Mutating a minibinder against the endoribonuclease YbeY

The target, YbeY from Alphaproteobacteria: MTARNKLRIDISIQCDEWKKALPGLRDLARRAVRASLKHFETGNESEISIVFADDDFIRDLNKRYRGKDKPTNVLSFPQDGGHSLGDVVLAFETIKRESKDQKKKLKDHTAHMLAHGTLHLMGMDHENNTKAEEMESLEILILKGLGVKNPYETK

The starting binder, 91 residues long: RRRDDDDDSDADREYRPRLLPFVRKAAVKYDRVSKLPPDDDKGLKEILKEFKDLMKEYEIDDEDAEIMDARMQKYVKKYEKRKAEKAKKKR

A model of the two together, with the target as the first chain:
Amino acid sequence: MTARNKLRIDISIQCDEWKKALPGLRDLARRAVRASLKHFETGNESEISIVFADDDFIRDLNKRYRGKDKPTNVLSFPQDGGHSLGDVVLAFETIKRESKDQKKKLKDHTAHMLAHGTLHLMGMDHENNTKAEEMESLEILILKGLGVKNPYETK
Amino acid sequence: RRRDDDDDSDADREYRPRLLPFVRKAAVKYDRVSKLPPDDDKGLKEILKEFKDLMKEYEIDDEDAEIMDARMQKYVKKYEKRKAEKAKKKR
């Protein structure tokens, strides 16, 4: 079916704090990932893995793959070949703290991190000002479609 | 479990121009404004026209156009600041 691509979104919730804070987390992840991926060419069958984890889990990944022994909000791990696009890993404590510091709903900041991580997985980055503008502009438009206000205006 | 998952409108969308090539071209326009020398008002007007034409070319709806215009205005304001600072040094 050339007009229709199949997407499988595998969601792993590895800490109960995610479930307690956001009961609709799985639906949020599906909507945010689909809204992000529709802007990219994917294969006939695609799979993406979303991991809702904690700071300890992501810190170990950050140390192993980026040489930084500290947590971060989200990491993306592109997959080589096959149906899998890769993994997006989110850290609860960092994302919750950021949402409080930026005076955002946890749901909205989580949606932003899901979109951000998915765009990274698809090869976008912010290594220079032009690439940062590309990525931020697309994030703003994706998030508007999800009912989330522009995250780059509230500072 | 119902047909709710299969009724996702994203799965039923026809192929249309995607926003990715648009935002890439828009980012080039923002960068060009950021690099304008002060007092290049003709250059600014030209870039702003190209930006409007780009939004027409990609059929950007009014709501998305307002978002993209707001981002452009940040760069226009920075240009106007550079222009004003040059004018103070001249006189």

The site is mostly helical. The binder's first and third helices cover a nonpolar patch formed by target Phe40, Met124, Leu138, Ile140 and Leu141. Beside it, the target presents acidic Glu133, Glu134 and Glu136, and basic Lys144. All structures and outcomes here are computed predictions, untested by experiment. Each variant is made from the running best, initially the starting binder, and compared with it.

Asp31 to Asn with Arg71 to Phe ranks far worse. Binder Arg71 forms salt bridges with target Glu133 and Glu136, which phenylalanine cannot do, while Asp31 only grazes target Thr130. Lost charge pairing is a plausible cause, but the variant cannot be placed reliably on the target.

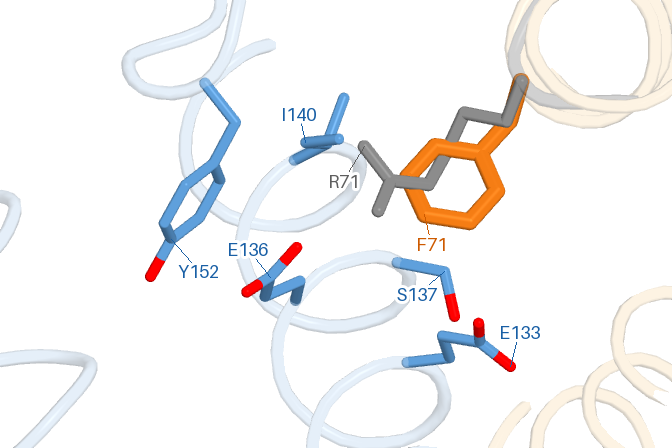
Arg71 to Phe, with the old side chain gray, the new one orange, and target residues including Glu133, Glu136 and Ile140 blue. These views use one predicted model apiece and draw its polar contacts as dashes; the text follows the consensus of the predictions, so the two can differ.

Asp31 to Asn with Arg71 to Gln also scores far below the start, with an uncertain placement. Glutamine is polar but neutral, so polarity alone may not replace arginine's charge, although the shared Asn31 could contribute to both losses.

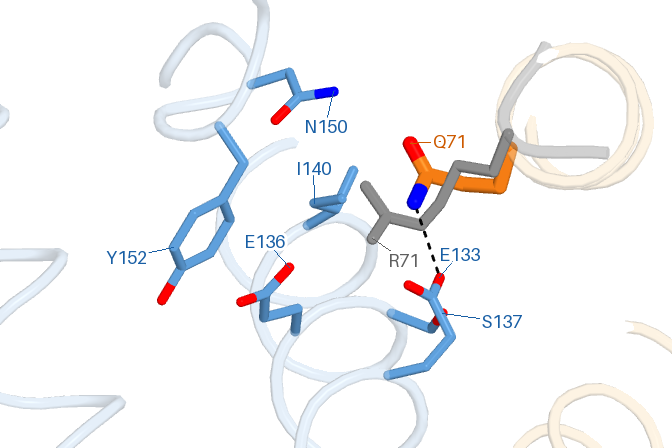
Arg71 to Gln, with target Glu133, Glu136 and Ile140.

Leu20 to Thr with Ala27 to Gln is predicted to weaken binding greatly. Binder Leu20 rests on target Phe40 and Met124, and Ala27 lies against target Glu133 and Glu134. No dependable complex emerges, but threonine probably covers less nonpolar surface, and glutamine may crowd a close approach between helices.

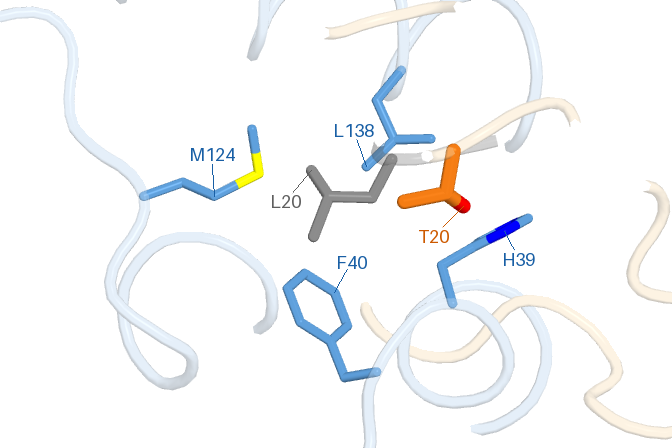
Leu20 to Thr, laid onto the earlier design's pose, with target Phe40, Met124 and Leu138.

Asp10 to Gln with Tyr15 to Thr leaves predicted binding about unchanged. The binder shifts on the target, but neither first-helix position holds a steady contact before or after.

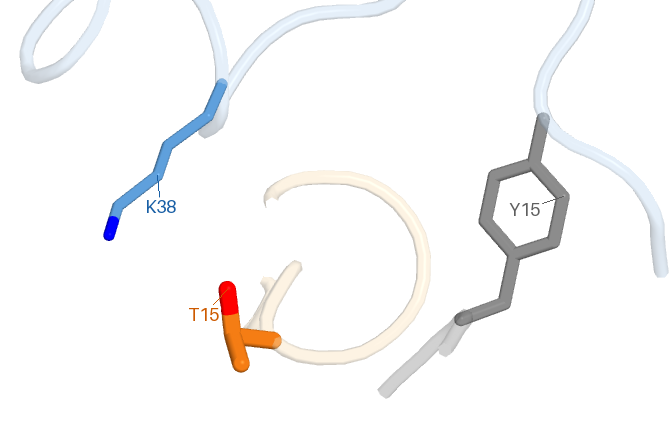
Tyr15 to Thr, with the old binder laid onto the new pose, and target Lys38.

Ala11 to Lys, Asp31 to Glu and Arg71 to Leu together rank worse. Binder Leu71 keeps the contact with target Ile140 but gives up the salt bridges. Glu31 gains a hydrogen bond to target Thr130 and Lys11 brushes target Arg4, apparently too little to compensate.

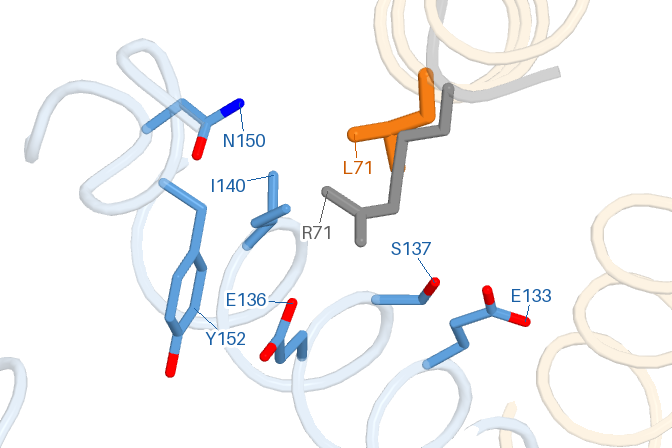
Arg71 to Leu, with target Glu133, Glu136 and Ile140.

Val23 to Ile with Asp64 to Thr scores about level with the start. The larger binder residue 23 keeps target Leu138 and trades Ser137 for Glu134 and Leu141, while Thr64 meets target Leu141 as aspartate does. Both mutations seem tolerated, but neither is kept.

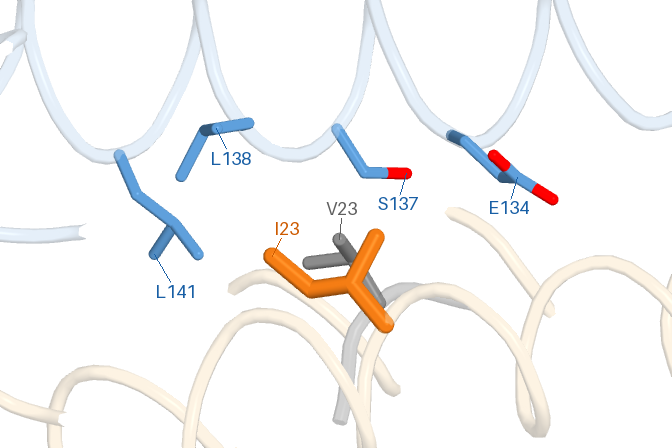
Val23 to Ile, with target Glu134, Ser137, Leu138 and Leu141.

Asp10 to Gly with Glu63 to Arg is disfavored by the calculation. In the binder's third helix, a salt bridge to target Lys144 gives way to a glancing contact between like charges. That may explain the loss, though glycine, which has no steady target contact, could also loosen the first helix.

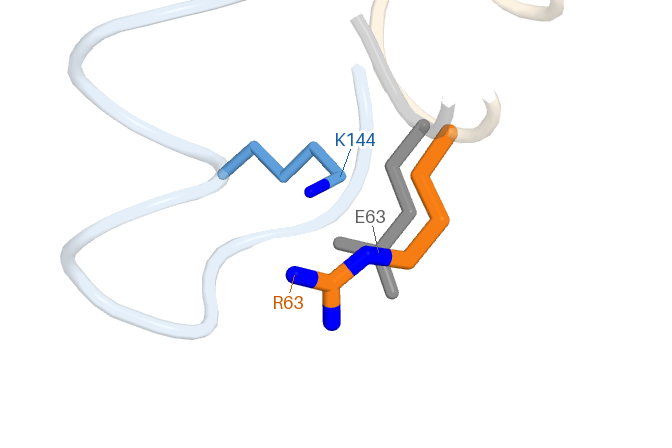
Glu63 to Arg, with target Lys144.

With Ala27 to Val and Glu63 to Phe, predicted binding is reduced. The binder's position becomes uncertain, so the new contacts are unknown. Branched valine may fit poorly against target Glu133 and Glu134, and phenylalanine offers target Lys144 no opposite charge.

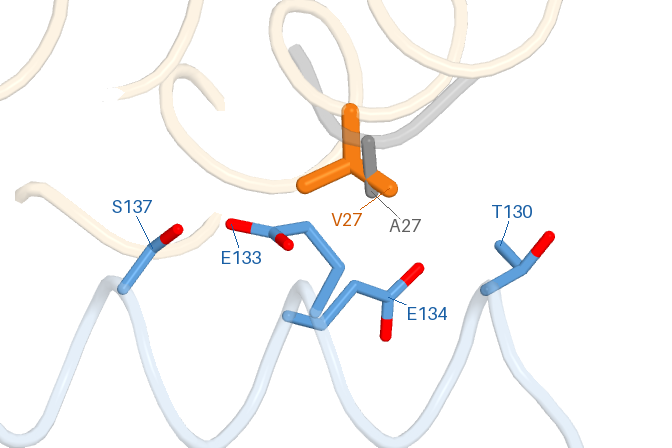
Ala27 to Val, with target Thr130, Glu133, Glu134 and Ser137.

Arg18 to His with Ala27 to Arg ranks far worse, and no trustworthy arrangement is found. Histidine, being mostly neutral, is unlikely to preserve Arg18's salt bridge to target Glu41. Arginine at binder position 27 would complement the neighboring target glutamates in charge, but may be too large.

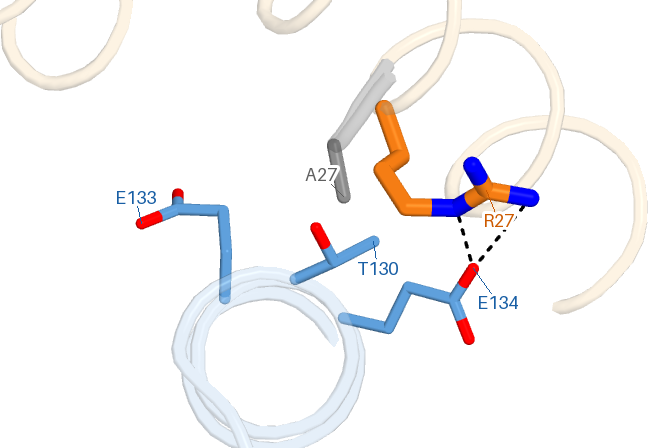
Ala27 to Arg, with target Thr130, Glu133 and Glu134.

Arg24 to His with Tyr30 to Leu is predicted to strengthen binding and becomes the running best. His24 stays against target Glu134 without the former salt bridge, and Leu30 takes over tyrosine's contact with target Glu133. These local changes do not explain the gain. Elsewhere, binder Asp4 pairs with target Arg30 and binder Leu19 reaches target Leu138, which may help.

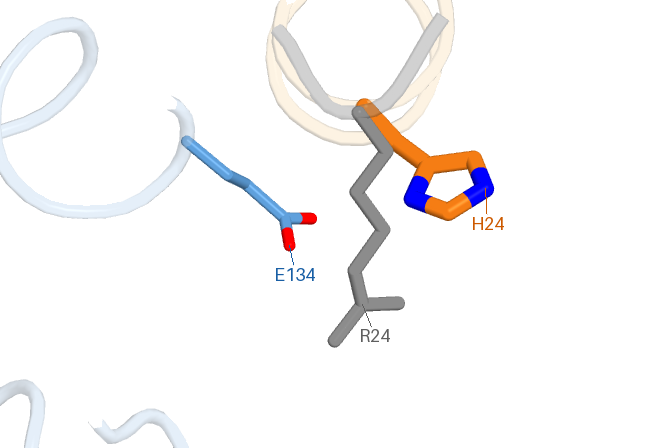
Arg24 to His, with target Glu134.

Pro17 to Lys with Lys78 to Arg scores above the running best, and both are carried forward. Where proline has no lasting contact, Lys17 forms a salt bridge with target Glu41; position 78 stays free of steady contacts. The binder shifts, bringing its Arg16 onto target His39, while its Tyr15 leaves target Phe40 and Glu41 and its Asp4 pairing is lost. Lys17 is the likelier contributor, though it is not tested alone.

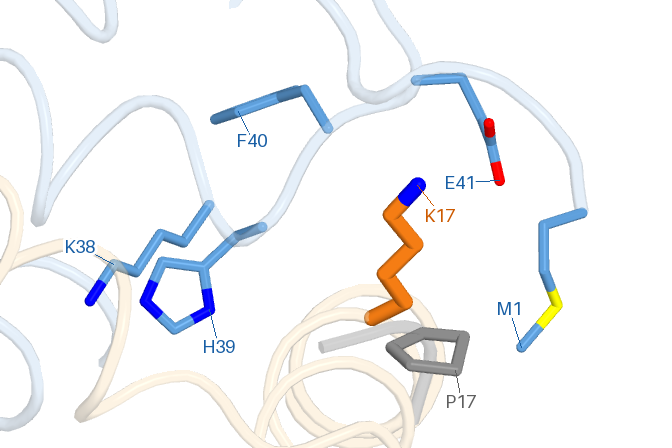
Pro17 to Lys, with target Lys38, His39, Phe40 and Glu41.

Asp8 to Leu with His24 to Arg ranks about the same and is not kept. Arg24 recovers the salt bridge to target Glu134, while binder loop residue 8 exchanges its salt bridge to target Lys38 for simple packing. The effects may cancel, or both may be small.

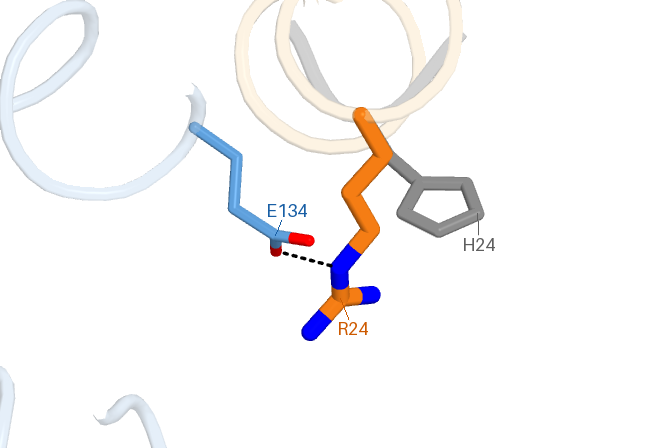
His24 to Arg, with target Glu134.

Leu20 to Val with Ala27 to Lys is strongly disfavored by the calculation, which cannot settle on a binding mode. Valine shortens the side chain that meets target Phe40, and lysine lengthens the one tucked against target Thr130, Glu133 and Glu134. Either could spoil the first helix's fit.

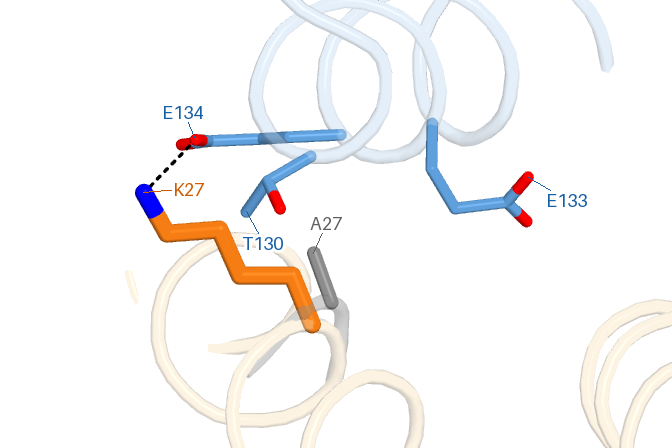
Ala27 to Lys, with target Thr130, Glu133 and Glu134.

With Arg16 to Asn, His24 to Lys and Glu63 to Asp, predicted binding is improved, giving a new running best. Asn16 retains the contacts with target Lys38 and His39, including a backbone hydrogen bond to His39. Lys24 still lies on target Glu134, the shorter Asp63 loses the salt bridge to target Lys144, and binder Lys17 gains target Phe40. Removing positive charge near Lys38 and adding it near Glu134 may help, but no single mutation can be credited.

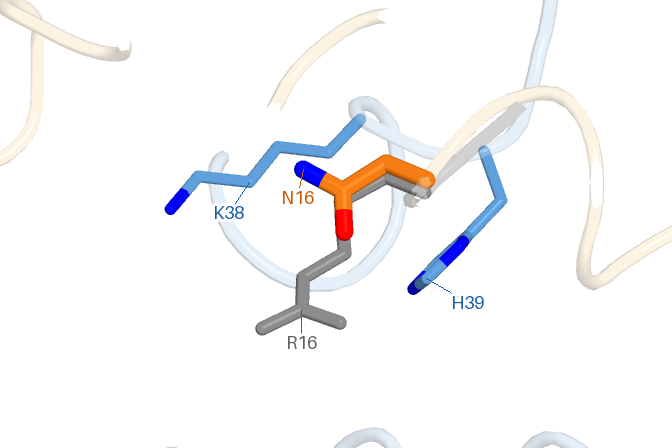
Arg16 to Asn, with target Lys38 and His39.

Asn16 to Arg, Arg71 to Trp and Glu85 to Lys together score far below the running best. Trp71 lies against target Ile140 and Tyr152 and hydrogen bonds to Ser137, but the salt bridges to Glu133 and Glu136 are gone. Binder Arg16 brings like charge close to target Lys38, and position 85 stays out of the interface. Poorer charge matching probably outweighs the added packing.

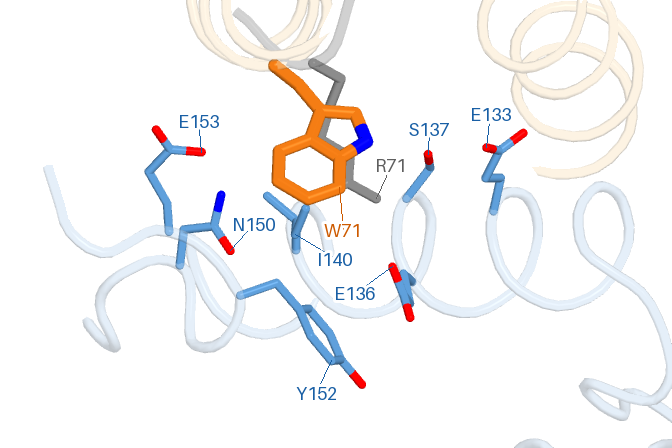
Arg71 to Trp, with target Glu133, Glu136, Ser137, Ile140 and Tyr152.

Asp5 to Glu, Ala27 to Glu and Arg71 to Lys are predicted to weaken binding greatly. Glu27 hydrogen bonds to target Ser137 but puts negative charge beside target Glu133. Lys71 still pairs with Glu133, yet loses target Glu136 and Ile140, suggesting that arginine's broader charged group spans this site better. Binder residue 5 only skims the target either way.

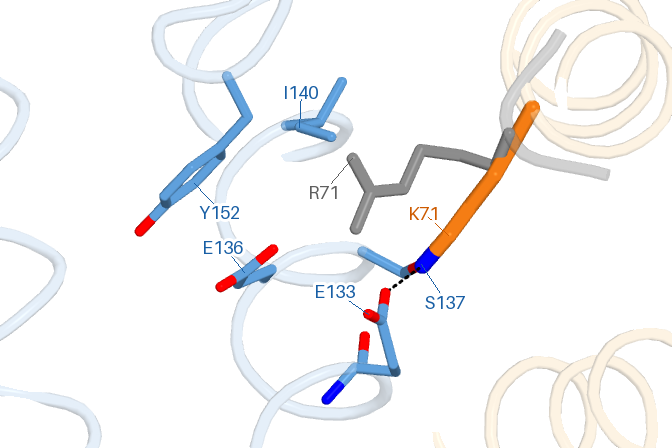
Arg71 to Lys, with target Glu133, Glu136, Ser137 and Ile140.

Ala27 to Arg with Val28 to Thr ranks far worse. Arg27 keeps target Glu134 but loses Thr130 and Glu133 and forms no salt bridge. Binder residue 28 loses a faint contact with Thr130, and binder Lys24 comes away from Glu134. This is consistent with bulk at position 27 pushing the helices apart.

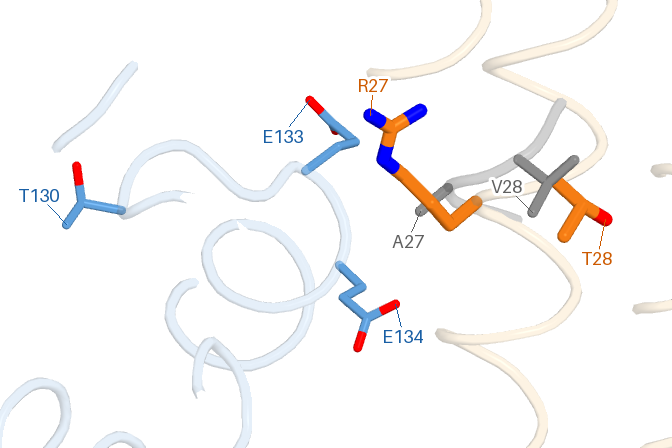
Ala27 to Arg and Val28 to Thr, with target Thr130, Glu133 and Glu134.

Asp5 to Ala with Met68 to Glu sharply reduces predicted binding and leaves no credible placement. Binder Asp5 hardly reaches the target, whereas Met68 sits on target Ser137, so introducing a charge beside the nonpolar patch is the more likely cause.

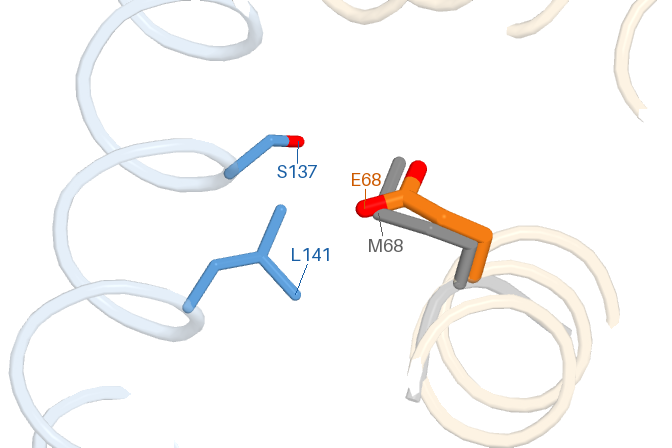
Met68 to Glu, with target Ser137 and Leu141.

The best design overall ranks far better than the start and has a confidently predicted interface. It carries Arg16 to Asn, Pro17 to Lys, Arg24 to Lys, Tyr30 to Leu, Glu63 to Asp and Lys78 to Arg.

Its sequence: RRRDDDDDSDADREYNKRLLPFVKKAAVKLDRVSKLPPDDDKGLKEILKEFKDLMKEYEIDDDDAEIMDARMQKYVKRYEKRKAEKAKKKR

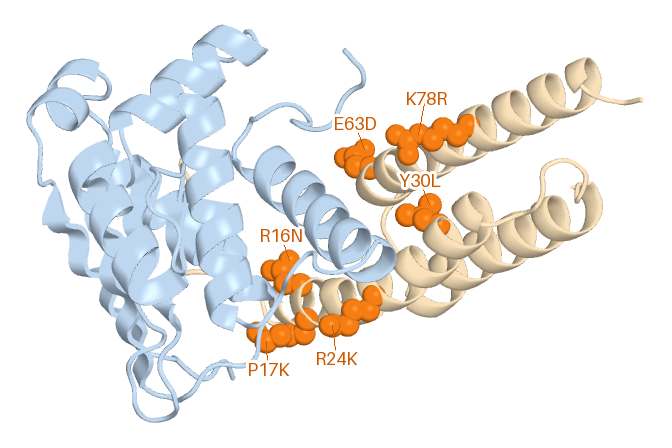
The final complex, with the target pale blue, the binder pale orange, and side chains that differ from the start as orange spheres.

The predictions favor a binder with a nonpolar center: Leu19 and Ile67 on target Leu141, Leu20 on target Phe40 and Met124, and Val23 and Met68 on target Ser137, with isoleucine apparently tolerated at 23. Along the target's acidic helix, they favor a small alanine at binder position 27 and an arginine at 71 bridging Glu133 and Glu136. At the edges, the preferred design has neutral Asn16 by target Lys38, Lys17 by target Glu41, and acidic residues near target Lys144, while binder positions 24 and 30 accept more than one side chain.

Because every variant combines mutations, these preferences are inferences. They argue against enlarging Ala27 whatever the charge, replacing Arg71 even with lysine, shortening Leu20, making position 68 acidic, or putting a basic or aromatic side chain at 63.